# Tuning an antibody against a plasmid stabilization protein

The starting design was an antibody Fv, modelled against a mainly helical face of a plasmid stabilization protein from Betaproteobacteria.

Target sequence: MPSIKYSAQAIADLKRLHDFLATLDKDVAKRAVSVIRDALQKIAIMPERFRPVEDKMYHREVIIDFGSSGYIARFRHVSNGDITIARIKHQKEDDFR

Starting design: VH: QVQLQQPGAELVKPGASVKMSCKASGYTFTDDDMTWVKQRPGQGLEWIGDIIPKYGKANYNEKFKSKATLTVDTSSSTAYMQLRSLTSEDSAVYYCARRMYFDQFGDIGMDYWGQGTSVTVSS VL: DIVLTQSPVSLAVSLGQRATISCRASESLYDSIFDDLYWYQQKPGQAPKLLIYRASNLQSGIPARFSGSGSRTDFTLTIHPVEADDVATYYCQQDKKTPETFGGGTKLEIK

The two are predicted to dock like this:
């Protein structure tokens, strides 16, 4: 199975998302990050099943449920290559900045 | 090189307060959380709480909520802990430790520690 | 609170031999793909030092003779071969749930 790597932007996105929740409840923040990591790990099983991003070659999106809403992650996958997590956002945030 | 500088010792009277510092250098202070840990002589380690410097938001062990106040000054890259209403039970070494929150595989834990401030409460 | 129980409380090991330190959690520390269990070394008069993160990952700069294993509730720190520099107290720690907690410590001595 291809390995999964996180870009510097994706790591910063995870910290931003964690910190927002941690100002409310540290245990909820930790659980949200764990759910995100678990979902992203499973991308490697069949990466091509995820929706392509129209304007970005080799990029796809995964929707990650958490509570009443969730997160969207973009990843890059060239056929038979490794997977790079490019960006992560909350579903209710503006577009990737 | 990451360093966390703490004052070595504080001698204080019962009932007083003490505010101790933890000056960080060698990394971007707002990127990682600051954790505080208590160690009494002959006893193990107790987590007091942590603070998210970017937001100034602290999370406390319930045991310490009425005892400790965690703050930061991001302009000087310094974390502070104030202990109030000191008793002999507060005599301990108090450590600050950086929690490196993320790498490509997840949380790393408390990867750098200060050398500790020894608080002695005596009359 | 998650209670971490370390055993033994102390042990003495000959130079070059294996030291095995156990940490048992009162509930599972498994969180998605990792266990939220950490190992620290504290030498006399010094601050704790991170050895192992997420149960089995060796921290940068730590010798490969240290290793962590286990999952869920049962974890082990192994030191092989033991060197004189390893005289210290070893603590496990969890950050899965607030409050974060430490084990009671295991003192390693050379016999």
């Amino acid at each position: 199975m291809p390995s999964i790597k996180y870009s510097a932007q994706a790591i910063a996105d995870l910290k931003r998302l964690h910190d927002f929740l941690a100002t409310l409840d540290k245990d909820v923040a930790k659980r949200a990050v764990s759910v995100i990591r678990d979902a992203l790990q499973k991308i490697a099983i069949m990466p091509e099943r995820f929706r392509p991003v129209e304007d970005k070659m080799y990029h796809r999106e995964v929707i990650i449920d958490f509570g009443s809403s969730g997160y969207i992650a973009r990843f890059r996958h060239v056929s038979n290559g490794d997977i790079t997590i490019a960006r992560i956002k909350h579903q209710k945030e503006d577009d990737f900045r | 090189q990451v360093q966390l500088q703490q004052p070595g010792a504080e001698l204080v009277k019962p009932g007083a307060s003490v505010k101790m510092s933890c000056k960080a250098s060698g990394y971007t202070f707002t990127d990682d959380d600051m954790t505080w840990v208590k160690q009494r002589p002959g006893q193990g380690l107790e987590w007091i709480g942590d603070i998210i410097p970017k937001y100034g938001k602290a999370n406390y062990n319930e045991k310490f909520k009425s005892k400790a106040t965690l703050t930061v000054d991001t302009s000087s890259s310094t974390a502070y802990m104030q202990l109030r209403s000191l008793t002999s039970e507060d005599s301990a070494v108090y450590y600050c430790a950086r929690r490196m929150y993320f790498d490509q595989f997840g949380d790393i834990g408390m990867d750098y520690w200060g050398q500790g401030t020894s608080v002695t409460v005596s009359s | 609170d998650i209670v971490l129980t370390q055993s033994p409380v102390s042990l003495a090991v000959s130079l070059g031999q294996r030291a095995t330190i156990s940490c048992r959690a009162s509930e599972s520390l498994y969180d998605s793909i990792f266990d939220d269990l950490y190992w620290y070394q504290q030498k006399p008069g010094q601050a704790p030092k991170l050895l192992i993160y997420r149960a089995s990952n060796l921290q940068s700069g730590i010798p490969a003779r240290f290793s962590g294993s286990g999952s869920r509730t049962d974890f082990t720190l192994t030191i092989h071969p033991v060197e004189a520099d390893d005289v210290a107290t070893y603590y496990c720690q969890q950050d899965k749930k607030t409050p974060e907690t430490f084990g009671g410590g295991t003192k390693l001595e050379i016999k």

Numbering runs sequentially along each chain. Antibody residues are marked heavy or light; the others belong to the target. All structures and binding outcomes were computed, and none was checked by experiment.

The heavy chain covered the stretch from L14 to K26, with heavy F102 in CDR-H3 against L14, K15, H18 and V33. The light chain ran from K26 to Q41. Acidic residues from both chains paired with K15, K26, K30 and R37. Each round mutated the current lead, initially this design, and was judged against it.

## Round 1

The mutations were D to M at heavy position 103, which grazed I11, and E to M at light position 100 in CDR-L3, which formed a salt bridge with K26. Predicted affinity decreased sharply, and no reliable pose emerged. Methionine cannot balance lysine's charge, a plausible cause, though either mutation could have contributed.

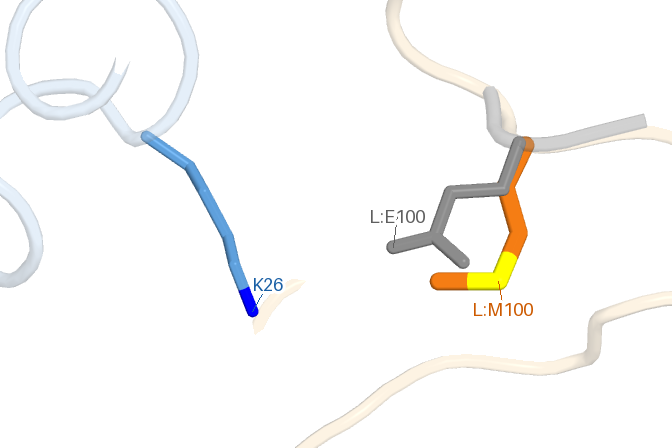
E to M at light position 100 beside K26, with the old side chain gray, the new one orange and target residues blue. Throughout, dashed lines are the polar contacts of just the one model drawn; the text goes by what most predictions agree on, which may be fewer bonds.

## Round 2

I to S at light position 33 in CDR-L1, which rested against Q41, accompanied T to K at light position 98, whose side chain and backbone hydrogen-bonded to D27. The variant was predicted to bind far worse and could not be placed with confidence. Lysine complements aspartate in charge, but may be too long to replace threonine's close hydrogen bond.

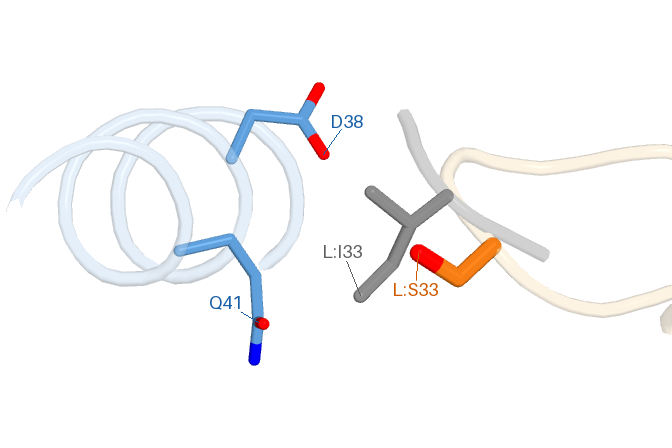
I to S at light position 33, with D38 and Q41.

## Round 3

This round made D to N at heavy position 103, near I11, and S to R at light position 32, against S34 and D38. Predicted binding was essentially unchanged. The asparagine found no lasting partner. The arginine also reached V35, but formed no salt bridge with D38.

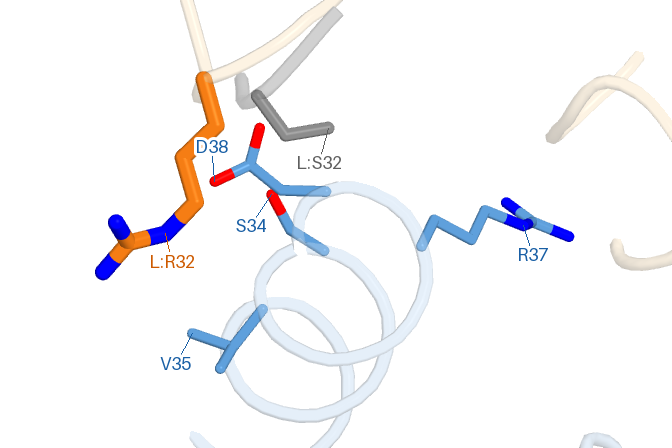
S to R at light position 32, with S34, V35, R37 and D38.

## Round 4

F to Y at heavy position 105, which had no stable contact, came with I to Q at light position 33, beside Q41. Predicted affinity increased, making this the current lead. The tyrosine lay against R37 and hydrogen-bonded to it through its own backbone, while the glutamine bonded to the backbone of R37. Light S32 also gained a hydrogen bond to D38. Better engagement of this polar patch probably explained the joint gain.

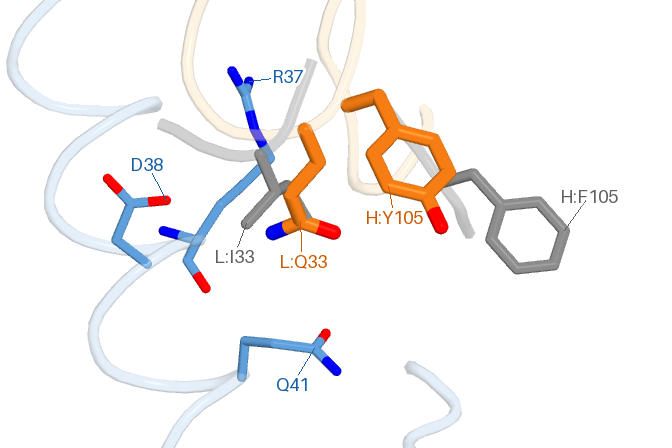
I to Q at light position 33 and F to Y at heavy position 105, with R37, D38 and Q41.

## Round 5

D to T at heavy position 33, which paired with K15 but sat near the like-charged D19, joined Y to N at heavy position 55 in CDR-H2, which covered D19 and T23. Computed binding held level. The threonine made no lasting contact, and the asparagine only brushed T23. Relief of repulsion may have offset the lost contacts.

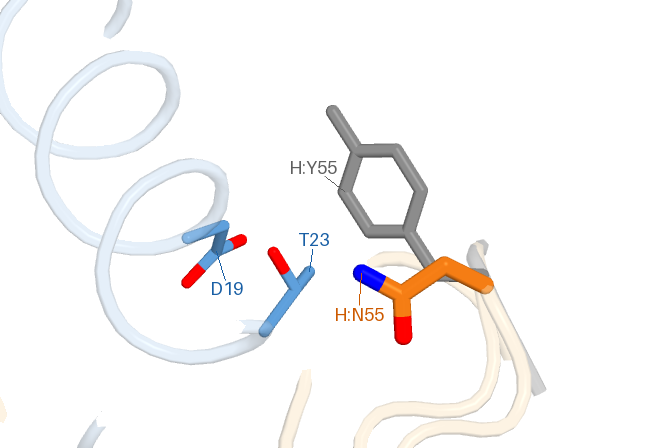
Y to N at heavy position 55, with D19 and T23.

## Round 6

The mutations were D to Y at heavy position 103, skimming I11 and L14, and F to E at light position 34, against R37. Predicted binding stayed about the same. Neither new residue held a contact, so placing an acid near R37 did not ensure a salt bridge.

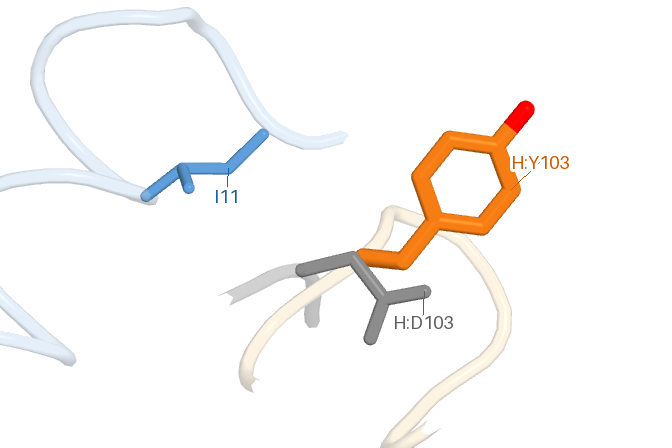
D to Y at heavy position 103, with I11.

## Round 7

F to A at light position 34, against R37, was combined with T to N at light position 98, hydrogen-bonded to D27. Computed binding went down steeply, leaving no trustworthy pose. Since glutamate had been tolerated at light position 34, suspicion fell on the loss of threonine, as in round 2.

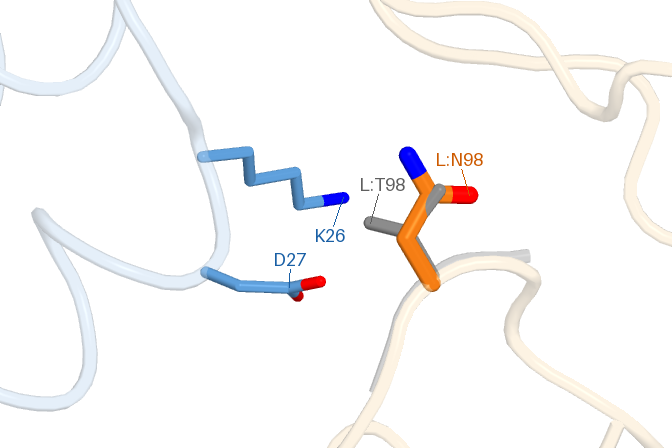
T to N at light position 98, with K26 and D27.

## Round 8

Y to Q at heavy position 105, which engaged R37, came with D to P at light position 36, salt-bridged to K30. Predicted affinity scarcely moved. The glutamine only grazed R37 and the proline lacked a partner. New contacts, including a hydrogen bond from heavy Q104 to the backbone of Y6, may have compensated.

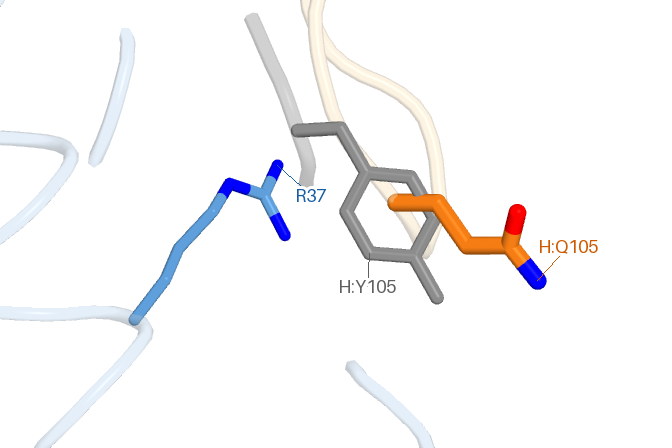
Y to Q at heavy position 105, with R37.

## Round 9

This round made Y to R at heavy position 55, over D19 and T23, and D to Y at light position 36, paired with K30. Predicted binding was again unchanged. The arginine extended to F20, while the tyrosine lay against K30 and hydrogen-bonded to R37. The salt bridge at light position 36 appeared replaceable.

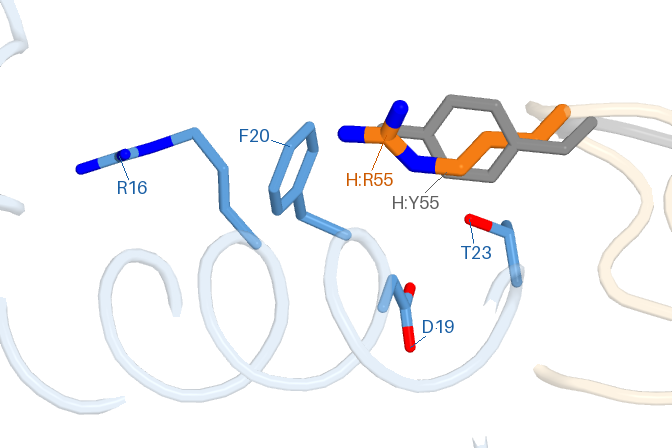
Y to R at heavy position 55, with R16, D19, F20 and T23.

## Round 10

N to A at heavy position 59, against K26, accompanied D to P at heavy position 103, near I11 and L14. Predicted binding was reduced. The alanine still met K26 and the proline leaned on L14, but backbone hydrogen bonds to T23 and R37 disappeared elsewhere. Proline's rigidity may have distorted CDR-H3.

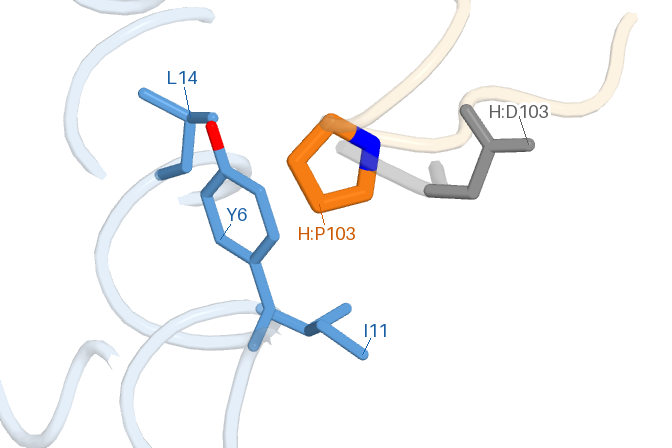
D to P at heavy position 103, with Y6, I11 and L14.

## Round 11

Both mutations fell in CDR-H3: F to T at heavy position 102, nestled among L14, K15, H18 and V33, and Y to T at heavy position 105, on R37. Predicted affinity decreased. Heavy T102 merely brushed I11, and heavy T105 kept only the backbone bond to R37. The small side chains probably left surfaces uncovered that the rings had buried.

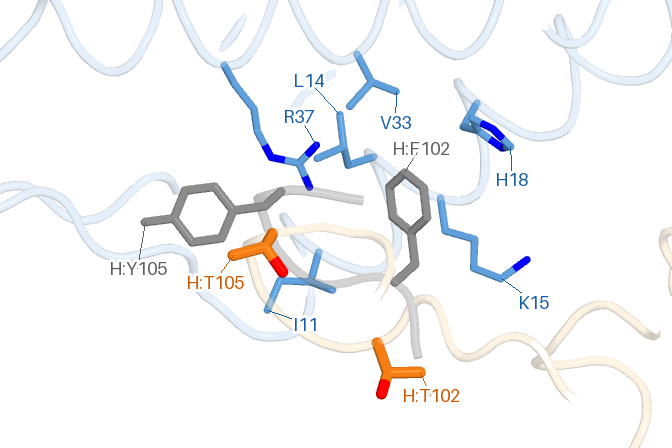
F to T at heavy position 102 and Y to T at heavy position 105, with I11, L14, K15, H18, V33 and R37.

## Round 12

D to A at light position 31, which bonded to S34 and paired with R37, joined D to N at light position 95, whose backbone now bonded to K30. Computed binding went up, and this became the current lead. Both residues kept their backbone hydrogen bonds, but the alanine gave up the side-chain interactions. The contacts did not explain the gain.

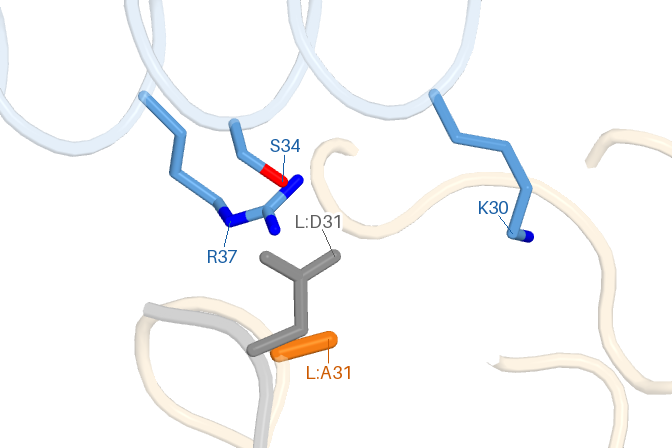
D to A at light position 31, with K30, S34 and R37.

## Round 13

The mutations were I to N at heavy position 52, against D19 and A22, and S to E at light position 32, hydrogen-bonded to R37 and D38. The design was predicted to bind worse. The asparagine lost contact with A22, and the glutamate brought negative charge beside D38. Arginine had been tolerated at light position 32, suggesting that charge mattered more than size.

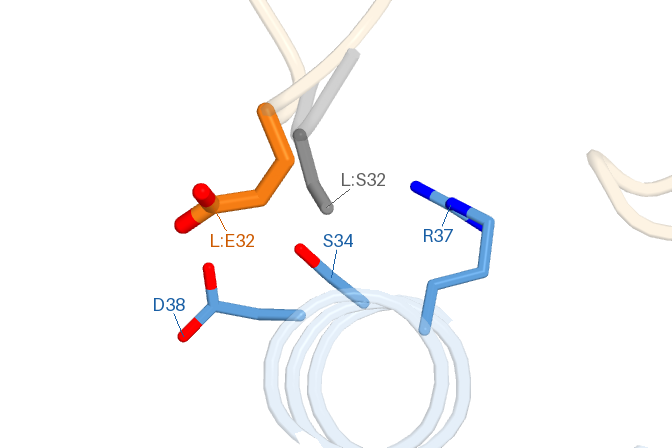
S to E at light position 32, with S34, R37 and D38.

## Round 14

F to W at light position 34, on R37, came with K to T at light position 96, which skimmed K30. Predicted affinity fell a long way. The threonine still skimmed K30, but the tryptophan held no contact, and light A31 and light Q33 lost interactions with R37. The larger ring may have displaced CDR-L1.

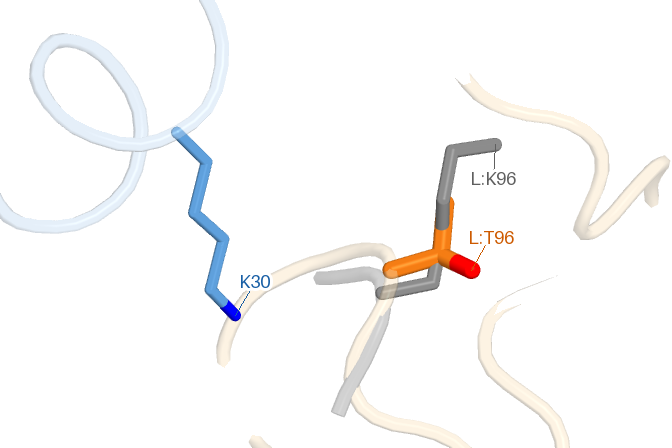
K to T at light position 96, with K30.

## Round 15

A to D at light position 31, whose backbone bonded to R37, restored the original residue, alongside F to V at light position 34, also touching R37. Predicted binding improved, and the pair entered the current lead. The aspartate regained its hydrogen bond to S34, while the valine only grazed R37. That bond or a less crowded loop could have helped.

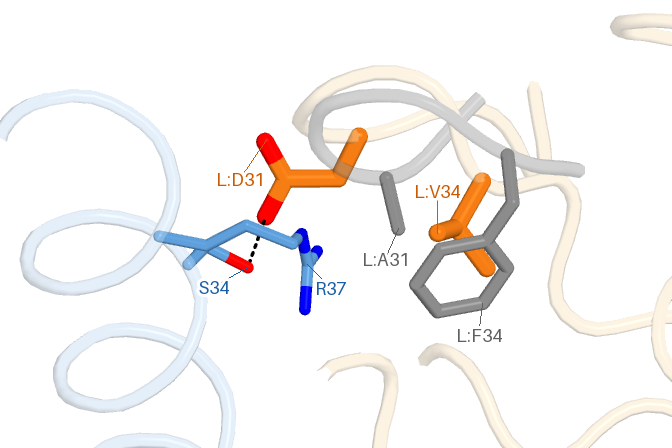
A to D at light position 31 and F to V at light position 34, with S34 and R37.

## Round 16

Y to D at heavy position 55, covering D19, F20 and T23, joined N to L at light position 95, backbone-bonded to K30. The variant was predicted to bind much worse. The leucine kept that bond, but the aspartate only brushed T23, and heavy I52 left A22 and T23. Neutral asparagine had been tolerated at heavy position 55, so an acid near D19 was a plausible cause.

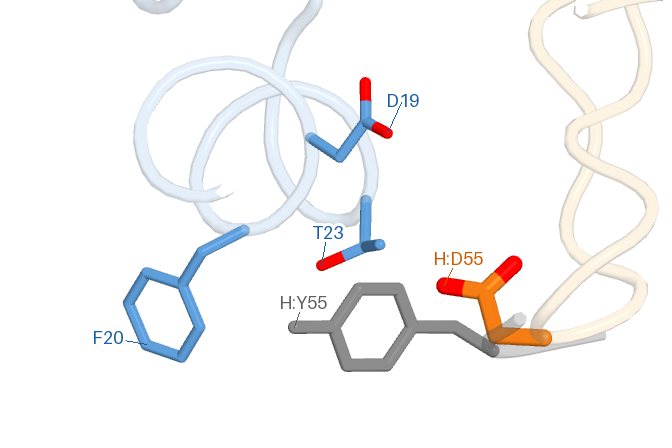
Y to D at heavy position 55, with D19, F20 and T23.

## Round 17

Y to W at heavy position 55, over D19, F20 and T23, accompanied V to L at light position 34, at the edge of R37. Computed binding went down. The leucine settled against R37, but the tryptophan retained only T23, perhaps because its bulkier ring fitted poorly.

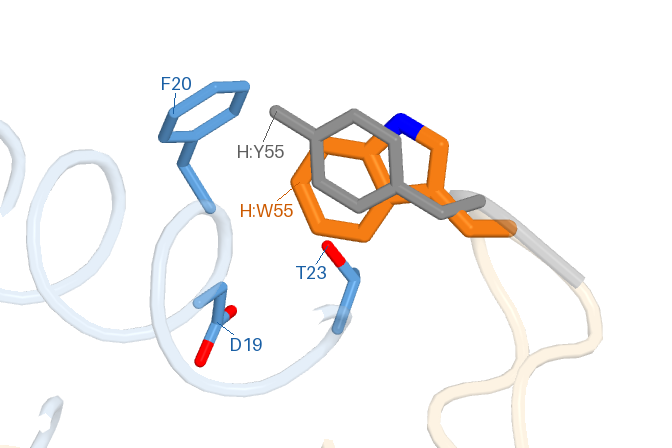
Y to W at heavy position 55, with D19, F20 and T23.

## The resulting design

The round 15 design was the best overall, predicted to bind far better than the start, with a moderately confident interface. It carried heavy Y105, light Q33, light V34 and light N95.

Final design: VH: QVQLQQPGAELVKPGASVKMSCKASGYTFTDDDMTWVKQRPGQGLEWIGDIIPKYGKANYNEKFKSKATLTVDTSSSTAYMQLRSLTSEDSAVYYCARRMYFDQYGDIGMDYWGQGTSVTVSS VL: DIVLTQSPVSLAVSLGQRATISCRASESLYDSQVDDLYWYQQKPGQAPKLLIYRASNLQSGIPARFSGSGSRTDFTLTIHPVEADDVATYYCQQNKKTPETFGGGTKLEIK

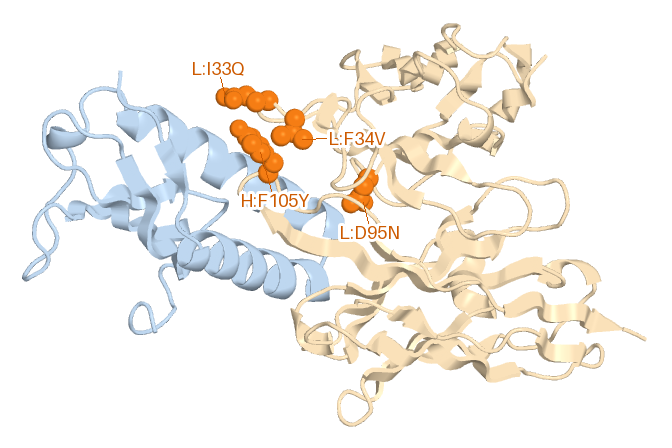
The final complex, with the target pale blue, the antibody pale orange and side chains that differ from the start as orange spheres.

## What this target wants

Every round paired mutations, so individual preferences remain inferences. The predictions favor polar light-chain residues along the helical face: E100 paired with K26, which heavy D50 also engages, T98 bonded to D27, and D31, S32 and Q33 bonded to S34, R37, D38 and Q41. The salt bridge from light D36 to K30 appears optional.

On the heavy chain, they favor aromatic CDR-H3 residues over L14, K15 and H18, a surface covered by F102 initially and Y101 in the final model. Heavy I52 suits A22, heavy Y55 suits D19, F20 and T23, and heavy Y105 suits R37, although the last two tolerated some substitutions.

The predictions argue against acids at heavy position 55 or light position 32, near the target's own acids. They also disfavor tryptophan at heavy position 55 or light position 34, proline at heavy position 103, and replacing light T98 or light E100.